# A helical minibinder on a cyanobacterial DUF1499 protein

The surface this binder covers is mostly loops, with a little adjoining strand: a stretch near the N-terminus, a hydrophobic patch from the middle of the chain, and a more polar loop toward the C-terminus. It belongs to a DUF1499 domain-containing protein from Cyanophyceae.

Target sequence: MASKPLFSFSGKRPDNLGVKAGKLAACPNTPNCVSSQAPAGDTEHQISPLTYQSSPSDAMAKLKSVIAGIERTQIITETSDYLYVEFTTALMGFVDDVEFYFDPSTPGQIQVRSASRLGQSDLGVNRKRIEEIRAKLAAS

Starting 70-residue minibinder: QLEIYKSIKENMFQFFKLFKEYVKKREEEEEEEEDEEEKKKYKIFKDVMIGFIKIFEKFVEKVEKELENQ

Predicted complex (target, then binder):
């Protein structure tokens, strides 16, 4: 039942993806981005990191299993400590870029960034997505 | 109500198609000595339209899901 979106409002893949100096990119000054590395006082962008109690490699495998169960996801980049996934909407083809980083300086946590490419508002989708992934990780 | 919904959906999709074509054409031709104020107005317009399209997408998804449950 998966079908291509009716439109392709994908935008351009950003060039600030990845880990640089141990950090994911900061969120822009728009409300369509959440980051676990945003300062705690930045309530618009701040979100708790994901957590795990296993080895990092087991946590990565579990994370990938959760993502594989979510519709319209595409793993774009995967390394031993980093995962970049595109999430695409069903009808209009909007793309959100979601990054996961197993930061060695914060053992037991997965740093996250979830950001929309286009527009200003994301209707809370980026935060909701991370919280849903958190819940699915806890249930599995 | 279903016929009104279908008409709104079809008209909005046609409008979104024209908007997407306008954005593509505008951004392919943009690079010269365009006034900074005009660039700002365009970016605001585009962002507002994208916001509306996102809201409309959620509306359609909700309606279509409810129709599947009947």
């Amino acid at each position: 039942m998966a079908s291509k979106p009716l439109f392709s409002f994908s935008g351009k893949r950003p060039d600030n993806l990845g880990v640089k100096a141990g950090k994911l990119a900061a969120c822009p000054n728009t409300p369509n981005c959440v980051s676990s590395q945003a300062p705690a006082g930045d309530t618009e962008h701040q979100i708790s990191p994901l957590t795990y109690q296993s080895s990092p490699s087991d946590a990565m495998a579990k994370l990938k299993s959760v993502i594989a169960g979510i519709e319209r996801t595409q793993i774009i980049t995967e390394t031993s400590d980093y995962l970049y996934v595109e999430f695409t909407t069903a009808l209009m083809g909007f793309v959100d870029d979601v990054e996961f980083y197993f930061d060695p300086s914060t053992p037991g946590q997965i740093q996250v960034r979830s950001a929309s490419r286009l527009g200003q508002s994301d209707l809370g989708v980026n935060r909701k997505r991370i919280e849903e992934i958190r819940a699915k990780l806890a249930a599995s | 109500q279903l016929e009104i919904y279908k008409s709104i959906k079809e008209n909005m999709f046609q409008f979104f198609k024209l908007f997407k074509e306008y954005v593509k054409k505008r951004e392919e031709e943009e690079e010269e000595e365009e006034d900074e104020e005009e660039k700002k107005k365009y970016k605001i317009f585009k962002d507002v339209m994208i916001g509306f399209i996102k809201i409309f997408e959620k509306f359609v998804e909700k309606v279509e899901k409810e129709l599947e449950n009947q």

The binder's first helix lays Phe13, Phe16, Phe19 and Lys20 along target residues 6 to 9. Its second helix runs past target residues 118 to 123 and 89 to 94.

All structures and effects here come from computation, and none was measured experimentally. Each round makes substitutions in the parent, the best design so far, and is compared with it. Residues are the binder's unless marked as the target's.

## The N-terminal loop

Q: How would you classify the predicted effect of Lys20Glu on binding: increased, decreased or unchanged?

A: Increased. Lys20 rests against target Ser8 and Phe9, whereas Glu20 lies against target Phe7 and Phe9 and hydrogen-bonds to the Ser8 backbone. Nearby, Lys17 gains a bond to the backbone of target Leu6 and contact with Phe7. A carboxylate can accept a bond from a backbone amide, as lysine cannot, which may explain the gain. Glu20 is carried forward.

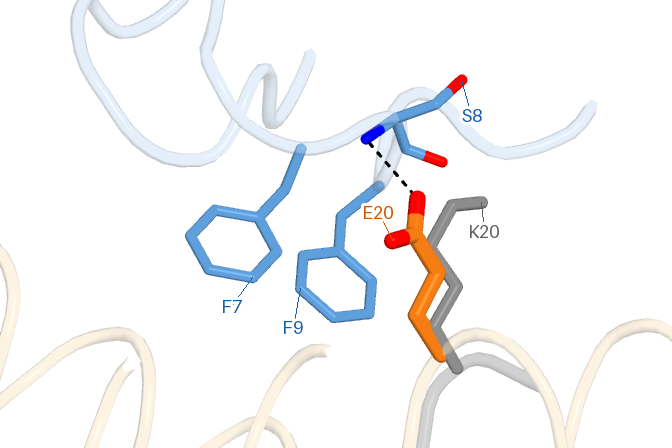
Lys20Glu, with the old side chain in gray, the new one in orange, and target Phe7, Ser8 and Phe9 in blue. These views use one predicted model apiece and draw its polar contacts as dashes; the text goes by what most predictions agree on, which may be fewer bonds.

## The face of the second helix

Q: If the binder carried Ile50Val and Ile55Ala, would its modelled binding get stronger?

A: No, it would weaken, so the parent stays. Val50 still meets target Phe94, Leu118 and Gly119, but Ala55 hardly reaches target Leu123, which Ile55 covers. Both substitutions remove hydrophobic bulk, and either could be responsible.

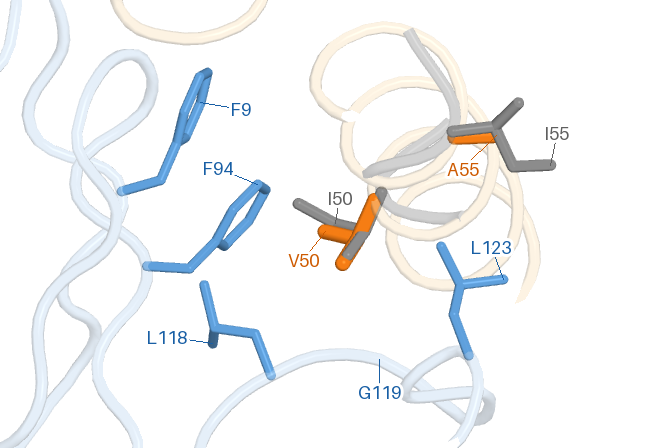
Ile50Val and Ile55Ala beside target Phe94, Leu118, Gly119 and Leu123.

Q: Is Asp47Glu expected to increase affinity?

A: No, a decrease is expected, and Asp47 stays. Both acids touch and hydrogen-bond to target Gln120, so the contacts do not explain the loss.

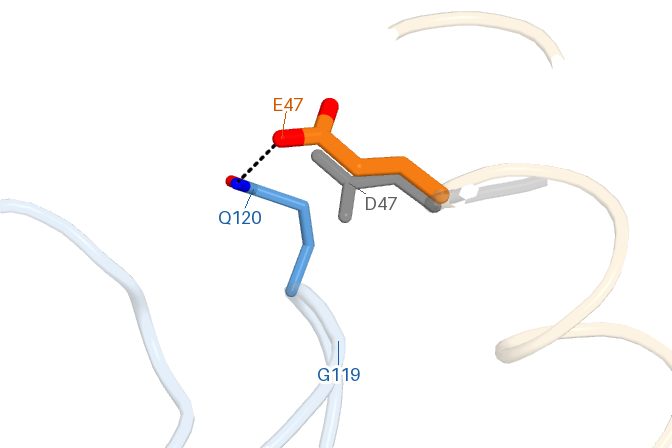
Asp47Glu beside target Gly119 and Gln120.

Q: Is the Ile53Ala variant predicted to bind less or more avidly than the parent?

A: About equally, and it is not kept. Ala53 retains target Met92 and Phe94 but loses Phe9, and Phe13 leaves target Met92. In apparent compensation, Phe56 settles against target Leu91 and Met92, and Glu20 gains a bond to target Ser8.

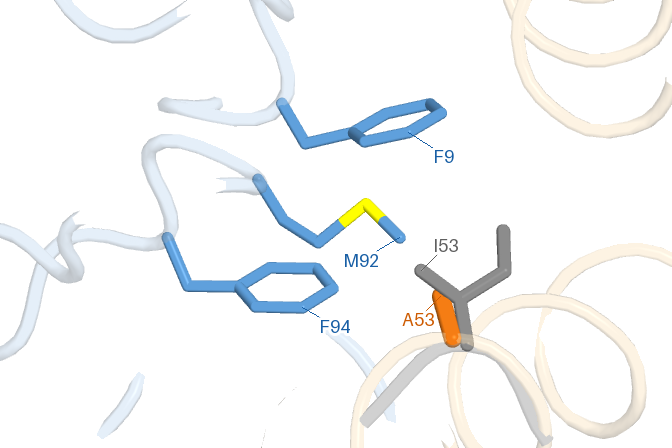
Ile53Ala among target Phe9, Met92 and Phe94.

Q: Does Asp47Tyr leave computed binding unchanged?

A: No, it falls sharply, and the parent stands. A bulky ring replaces the small acid that bonds to target Gln120. It may not fit, but the variant cannot be placed reliably on the target, so its contacts are unknown.

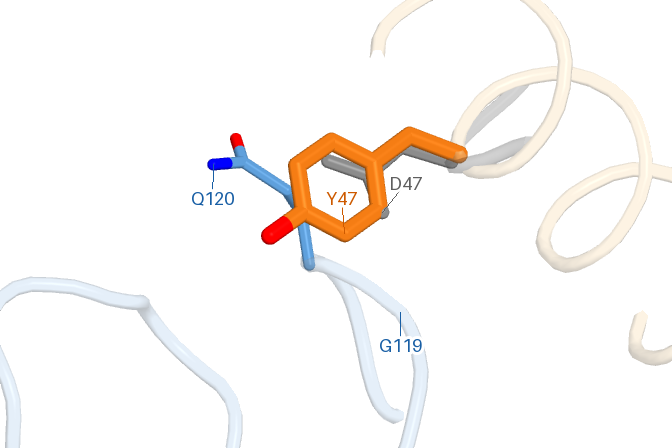
Asp47Tyr with target Gly119 and Gln120.

Q: Is predicted binding increased, decreased or unchanged by Lys58Gln?

A: Essentially unchanged, so Lys58 stays. The lysine only grazes target Leu123 and Val125. Glutamine makes fuller contact with that leucine, apparently too small a gain to matter.

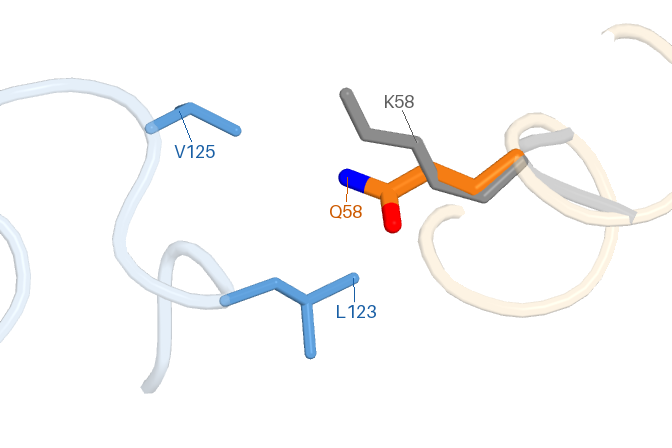
Lys58Gln near target Leu123 and Val125.

## The hydrophobic patch and its rim

Q: Would Lys6Leu, Phe13Tyr and Ile55Leu together strengthen modelled binding?

A: No, they would weaken it, and they are dropped. Binder position 6 has no lasting target contact either way, and Leu55 keeps target Leu123. Tyr13 holds target Leu6 and Phe7 but loses Met92. Its hydroxyl may suit these oily neighbours poorly, though this round cannot single it out.

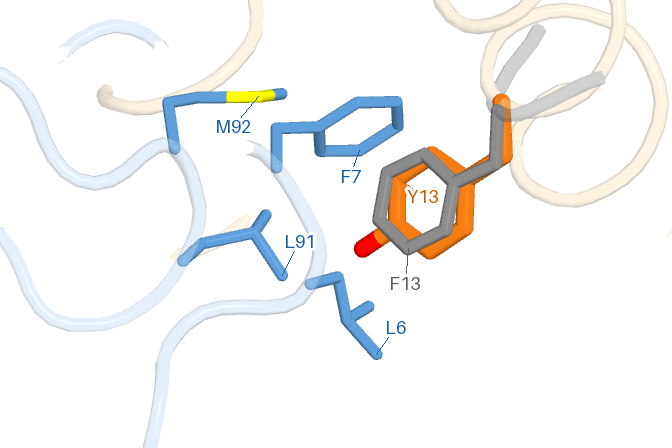
Phe13Tyr among target Leu6, Phe7, Leu91 and Met92.

Q: Should we expect Ile53Gly with Glu61Val to raise affinity?

A: Yes, an increase is expected, and both enter the parent. Ile53 presses on target Phe9, Met92 and Phe94, while glycine only skims the latter two. Glu61 brushes target Ala90 and Leu91, while valine makes no lasting contact.

The gains lie elsewhere: Phe13 trades target Met92 for Leu91, Phe56 also reaches that leucine, and Glu57 adds a bond to the backbone of target Ala90. Less bulk may let the helix settle differently, but alanine at 53 brought no gain, and removing the charge at 61 may also count.

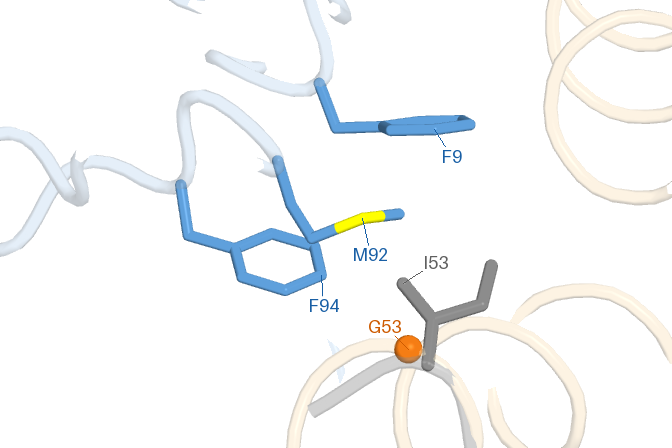
Ile53Gly beside target Phe9, Met92 and Phe94.

Q: Can you tell me whether Glu20Asp with Glu57Gly is predicted to bind less or more avidly than the parent?

A: Far less avidly, and neither is kept. Glu57 hydrogen-bonds to target Thr89 and the backbone of Ala90, Leu91 and Met92, and glycine has no side chain to do so. The binder adopts a different pose in which Asp20 makes those very bonds, suggesting that this target loop strongly favors a carboxylate.

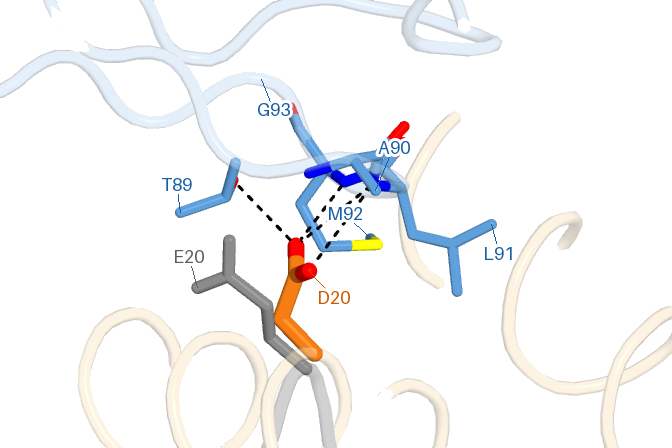
Glu20Asp by target Thr89 through Gly93, with the old binder laid onto the new pose.

Q: Do Lys24Ser and Gly53Ile leave computed binding unchanged?

A: No, it goes down, and the parent stays. Neither residue at 24 holds the target. Ile53 regains target Phe9, Met92 and Phe94, Val61 meets target Leu91, and Phe13 shifts back from that leucine to target Met92. However, Phe56 loses target Leu91 and Glu20 loses target Phe7. Bulk at 53 plausibly makes its own contacts at its neighbours' expense.

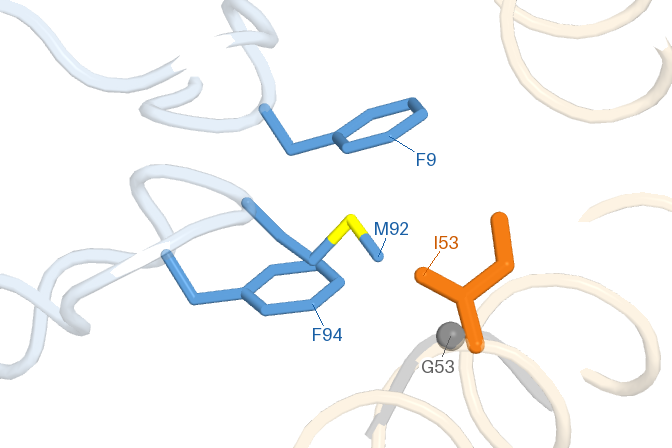
Gly53Ile among target Phe9, Met92 and Phe94.

## Along both helices

Q: How would you classify predicted binding after Asp47Tyr, Ile50Met and Glu57Pro: increased, decreased or unchanged?

A: Greatly decreased, so all are discarded. In an altered pose, Tyr47 loses target Gln120, Met50 moves from around target Phe94 to Leu6, Phe7 and Leu91, and Pro57 lies on target Phe9. Two hydrogen-bonding acids are gone and proline tends to disrupt helices, so several causes are plausible.

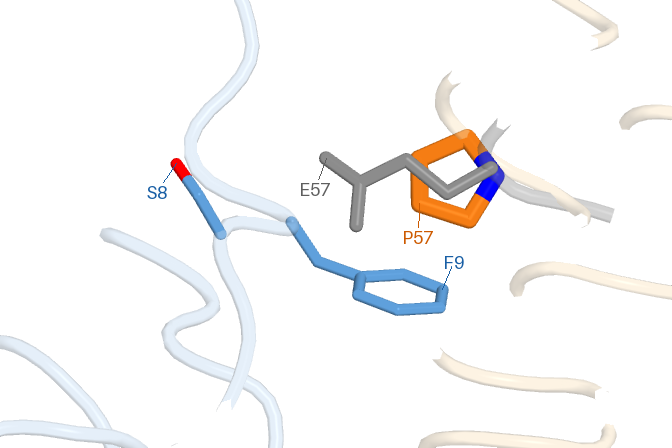
Glu57Pro near target Ser8 and Phe9, with the old binder laid onto the new pose.

Q: If the binder carried Phe16Pro and Glu20Ser, would modelled binding get stronger?

A: No, it would weaken greatly, and the parent stands. Pro16 keeps target Phe7 and Met92 and even adds Phe9, but may distort the first helix. Ser20 loses target Phe7 and the bond to the Ser8 backbone, while Lys17 loses its bond to target Leu6.

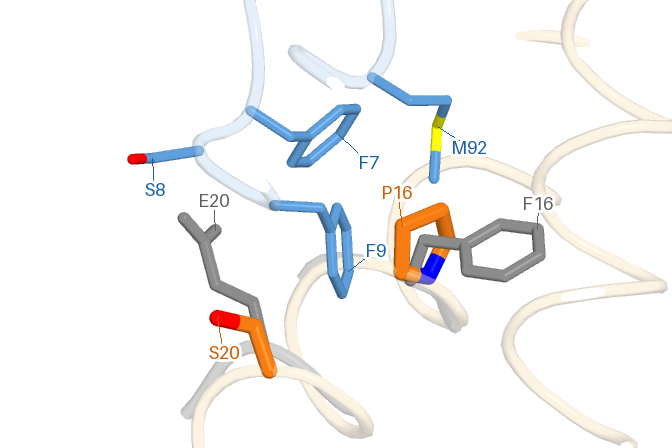
Phe16Pro and Glu20Ser with target Phe7, Ser8, Phe9 and Met92.

Q: Are Ile50Val and Glu57Phe expected to increase affinity?

A: No, a large decrease is expected, and both are dropped. The binder is repositioned, with Val50 on target Phe7 and Leu91, and Phe57 on target Ser8 and Phe9. A phenyl ring cannot replace glutamate's bonds to target residues 89 to 92, which is probably the main cost.

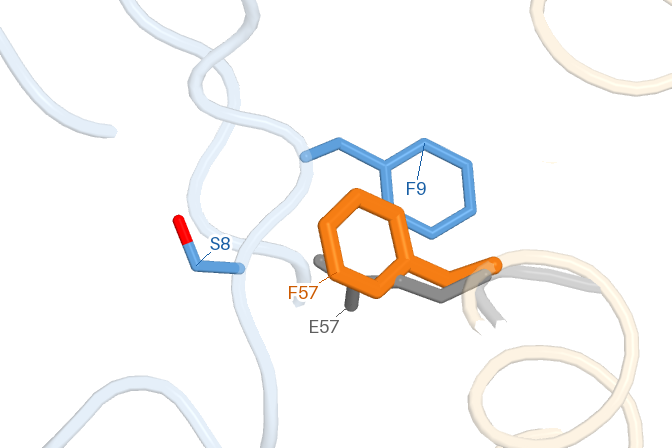
Glu57Phe near target Ser8 and Phe9, with the old binder laid onto the new pose.

Q: With Asp47Asn, Val48Pro and Glu64Asp, is the binder predicted to hold on less or more avidly?

A: Less avidly, so the parent stays. The pose changes, and Asn47 lacks aspartate's contacts with target Gly119 and Gln120. Positions 48 and 64 have no lasting target contact before or after, but proline could act indirectly by bending the helix.

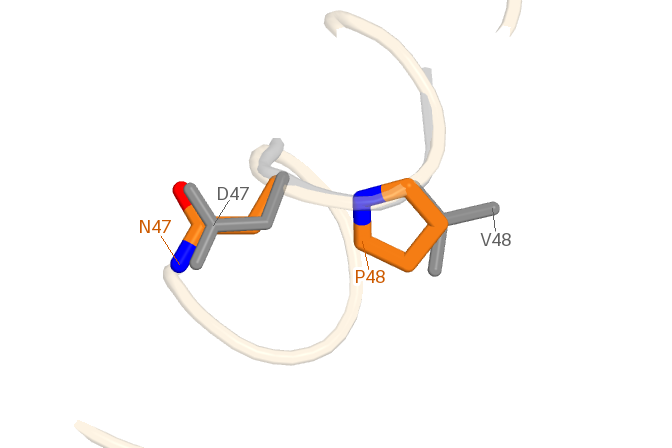
Asp47Asn and Val48Pro, with the old binder laid onto the new pose and no target residue close enough to draw.

Q: Do Asp47Ser, Gly53Ala and Glu64Asp leave computed binding where it is?

A: No, it drops, and none is kept. Ser47 scarcely reaches target Gln120 and loses the hydrogen bond. Ala53 presses on target Met92 and Phe94, Phe56 slides from target Leu91 to Met92, and position 64 remains uninvolved. The lost bond and the added methyl are both suspects.

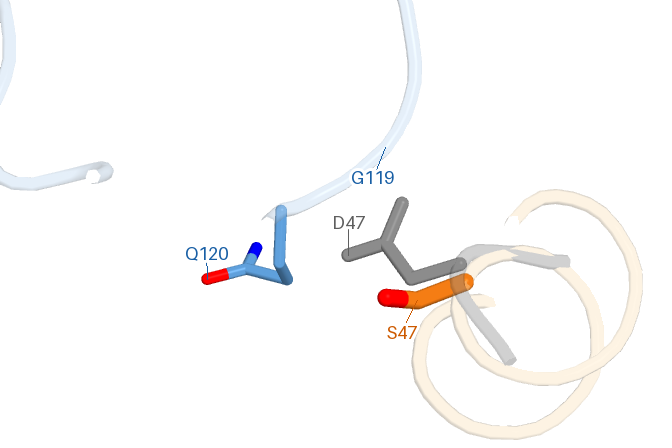
Asp47Ser beside target Gly119 and Gln120.

## The backbone of the target's loops

Q: Is predicted binding increased, decreased or unchanged by Lys17Gln with Glu57Arg?

A: Sharply decreased, and the parent stands. Lys17 bonds to the backbone of target Leu6, and Glu57 to target residues 89 to 92. Arginine offers positive charge and hydrogen-bond donors where an acceptor seems needed, although the variant yields no trustworthy pose in which to check this.

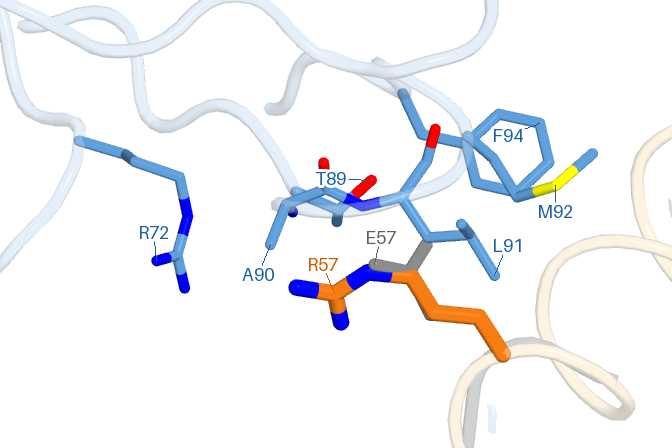
Glu57Arg near target Arg72, Thr89 through Met92, and Phe94, with the variant laid onto the parent's pose.

Q: Would Lys54Leu make modelled binding stronger?

A: No, weaker, so Lys54 stays. Leucine preserves contact with target Phe94 but cannot make lysine's bonds to the backbone of target Leu118 and Ser121. Lys17 also loses its bond to target Leu6, and Ile55 loses target Leu123. Lysine seems to do two jobs, packing with its carbon chain and bonding to carbonyls with its tip.

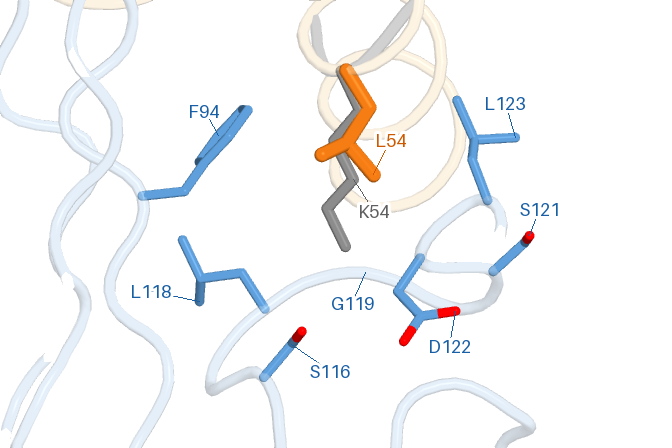
Lys54Leu among target Phe94, Leu118, Ser121 and Leu123.

Q: Are Phe13Leu, Gly51Asp and Val61Leu expected to increase affinity?

A: Yes, an increase is expected, and all are kept. Leu13 retains target Leu6, Phe7 and Leu91, and position 61 still has no lasting contact. Where Gly51 offered no steady hold, Asp51 meets target Gly119, Gln120 and Ser121 and bonds to the backbone of the latter two. This plausibly outweighs the loss of Lys17's bond to target Leu6, though Asp51 is never tested alone.

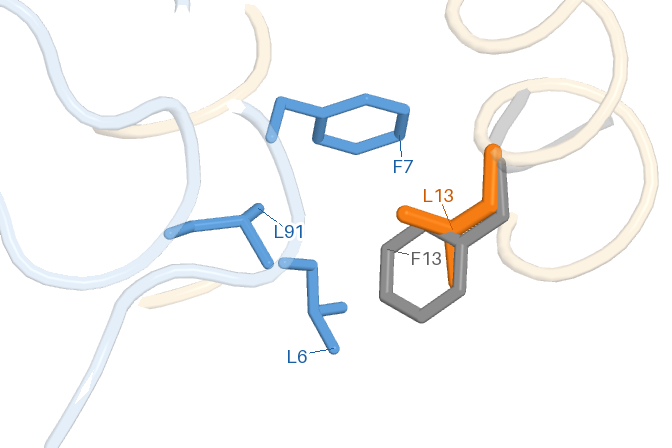
Phe13Leu beside target Leu6, Phe7 and Leu91.

## The whole interface

That variant is the best design overall and is predicted to bind far better than the start, in a confidently modelled complex. Its net substitutions are Phe13Leu, Lys20Glu, Gly51Asp, Ile53Gly and Glu61Leu.

Final sequence: QLEIYKSIKENMLQFFKLFEEYVKKREEEEEEEEDEEEKKKYKIFKDVMIDFGKIFEKFVLKVEKELENQ

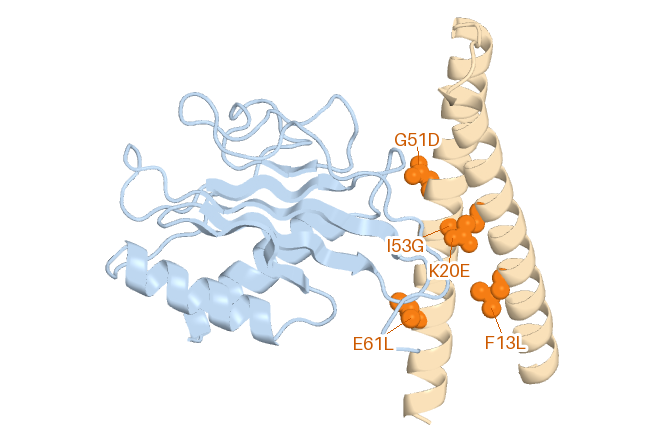
The final complex, with the target in pale blue, the binder in pale orange, and side chains that differ from the start as orange spheres.

The predictions favor polar side chains that reach the backbone of the target's loops: Glu57 at target residues 89 to 92, Glu20 at target Ser8, Lys54 at target Leu118 and Ser121, and probably Asp51 at target Gln120 and Ser121. At position 47 they prefer aspartate, even over glutamate.

Around these anchors, the favored design keeps hydrophobic side chains at 13, 16, 19, 50, 55, 56 and 60 to cover the target's leucines, phenylalanines and Met92. Glycine appears to suit 53, although that evidence comes from combined substitutions.

The predictions argue against replacing Glu57, putting a ring at 47, or removing the amine at 54. More tentatively, they disfavor prolines in either helix and trimming Ile50 and Ile55 together.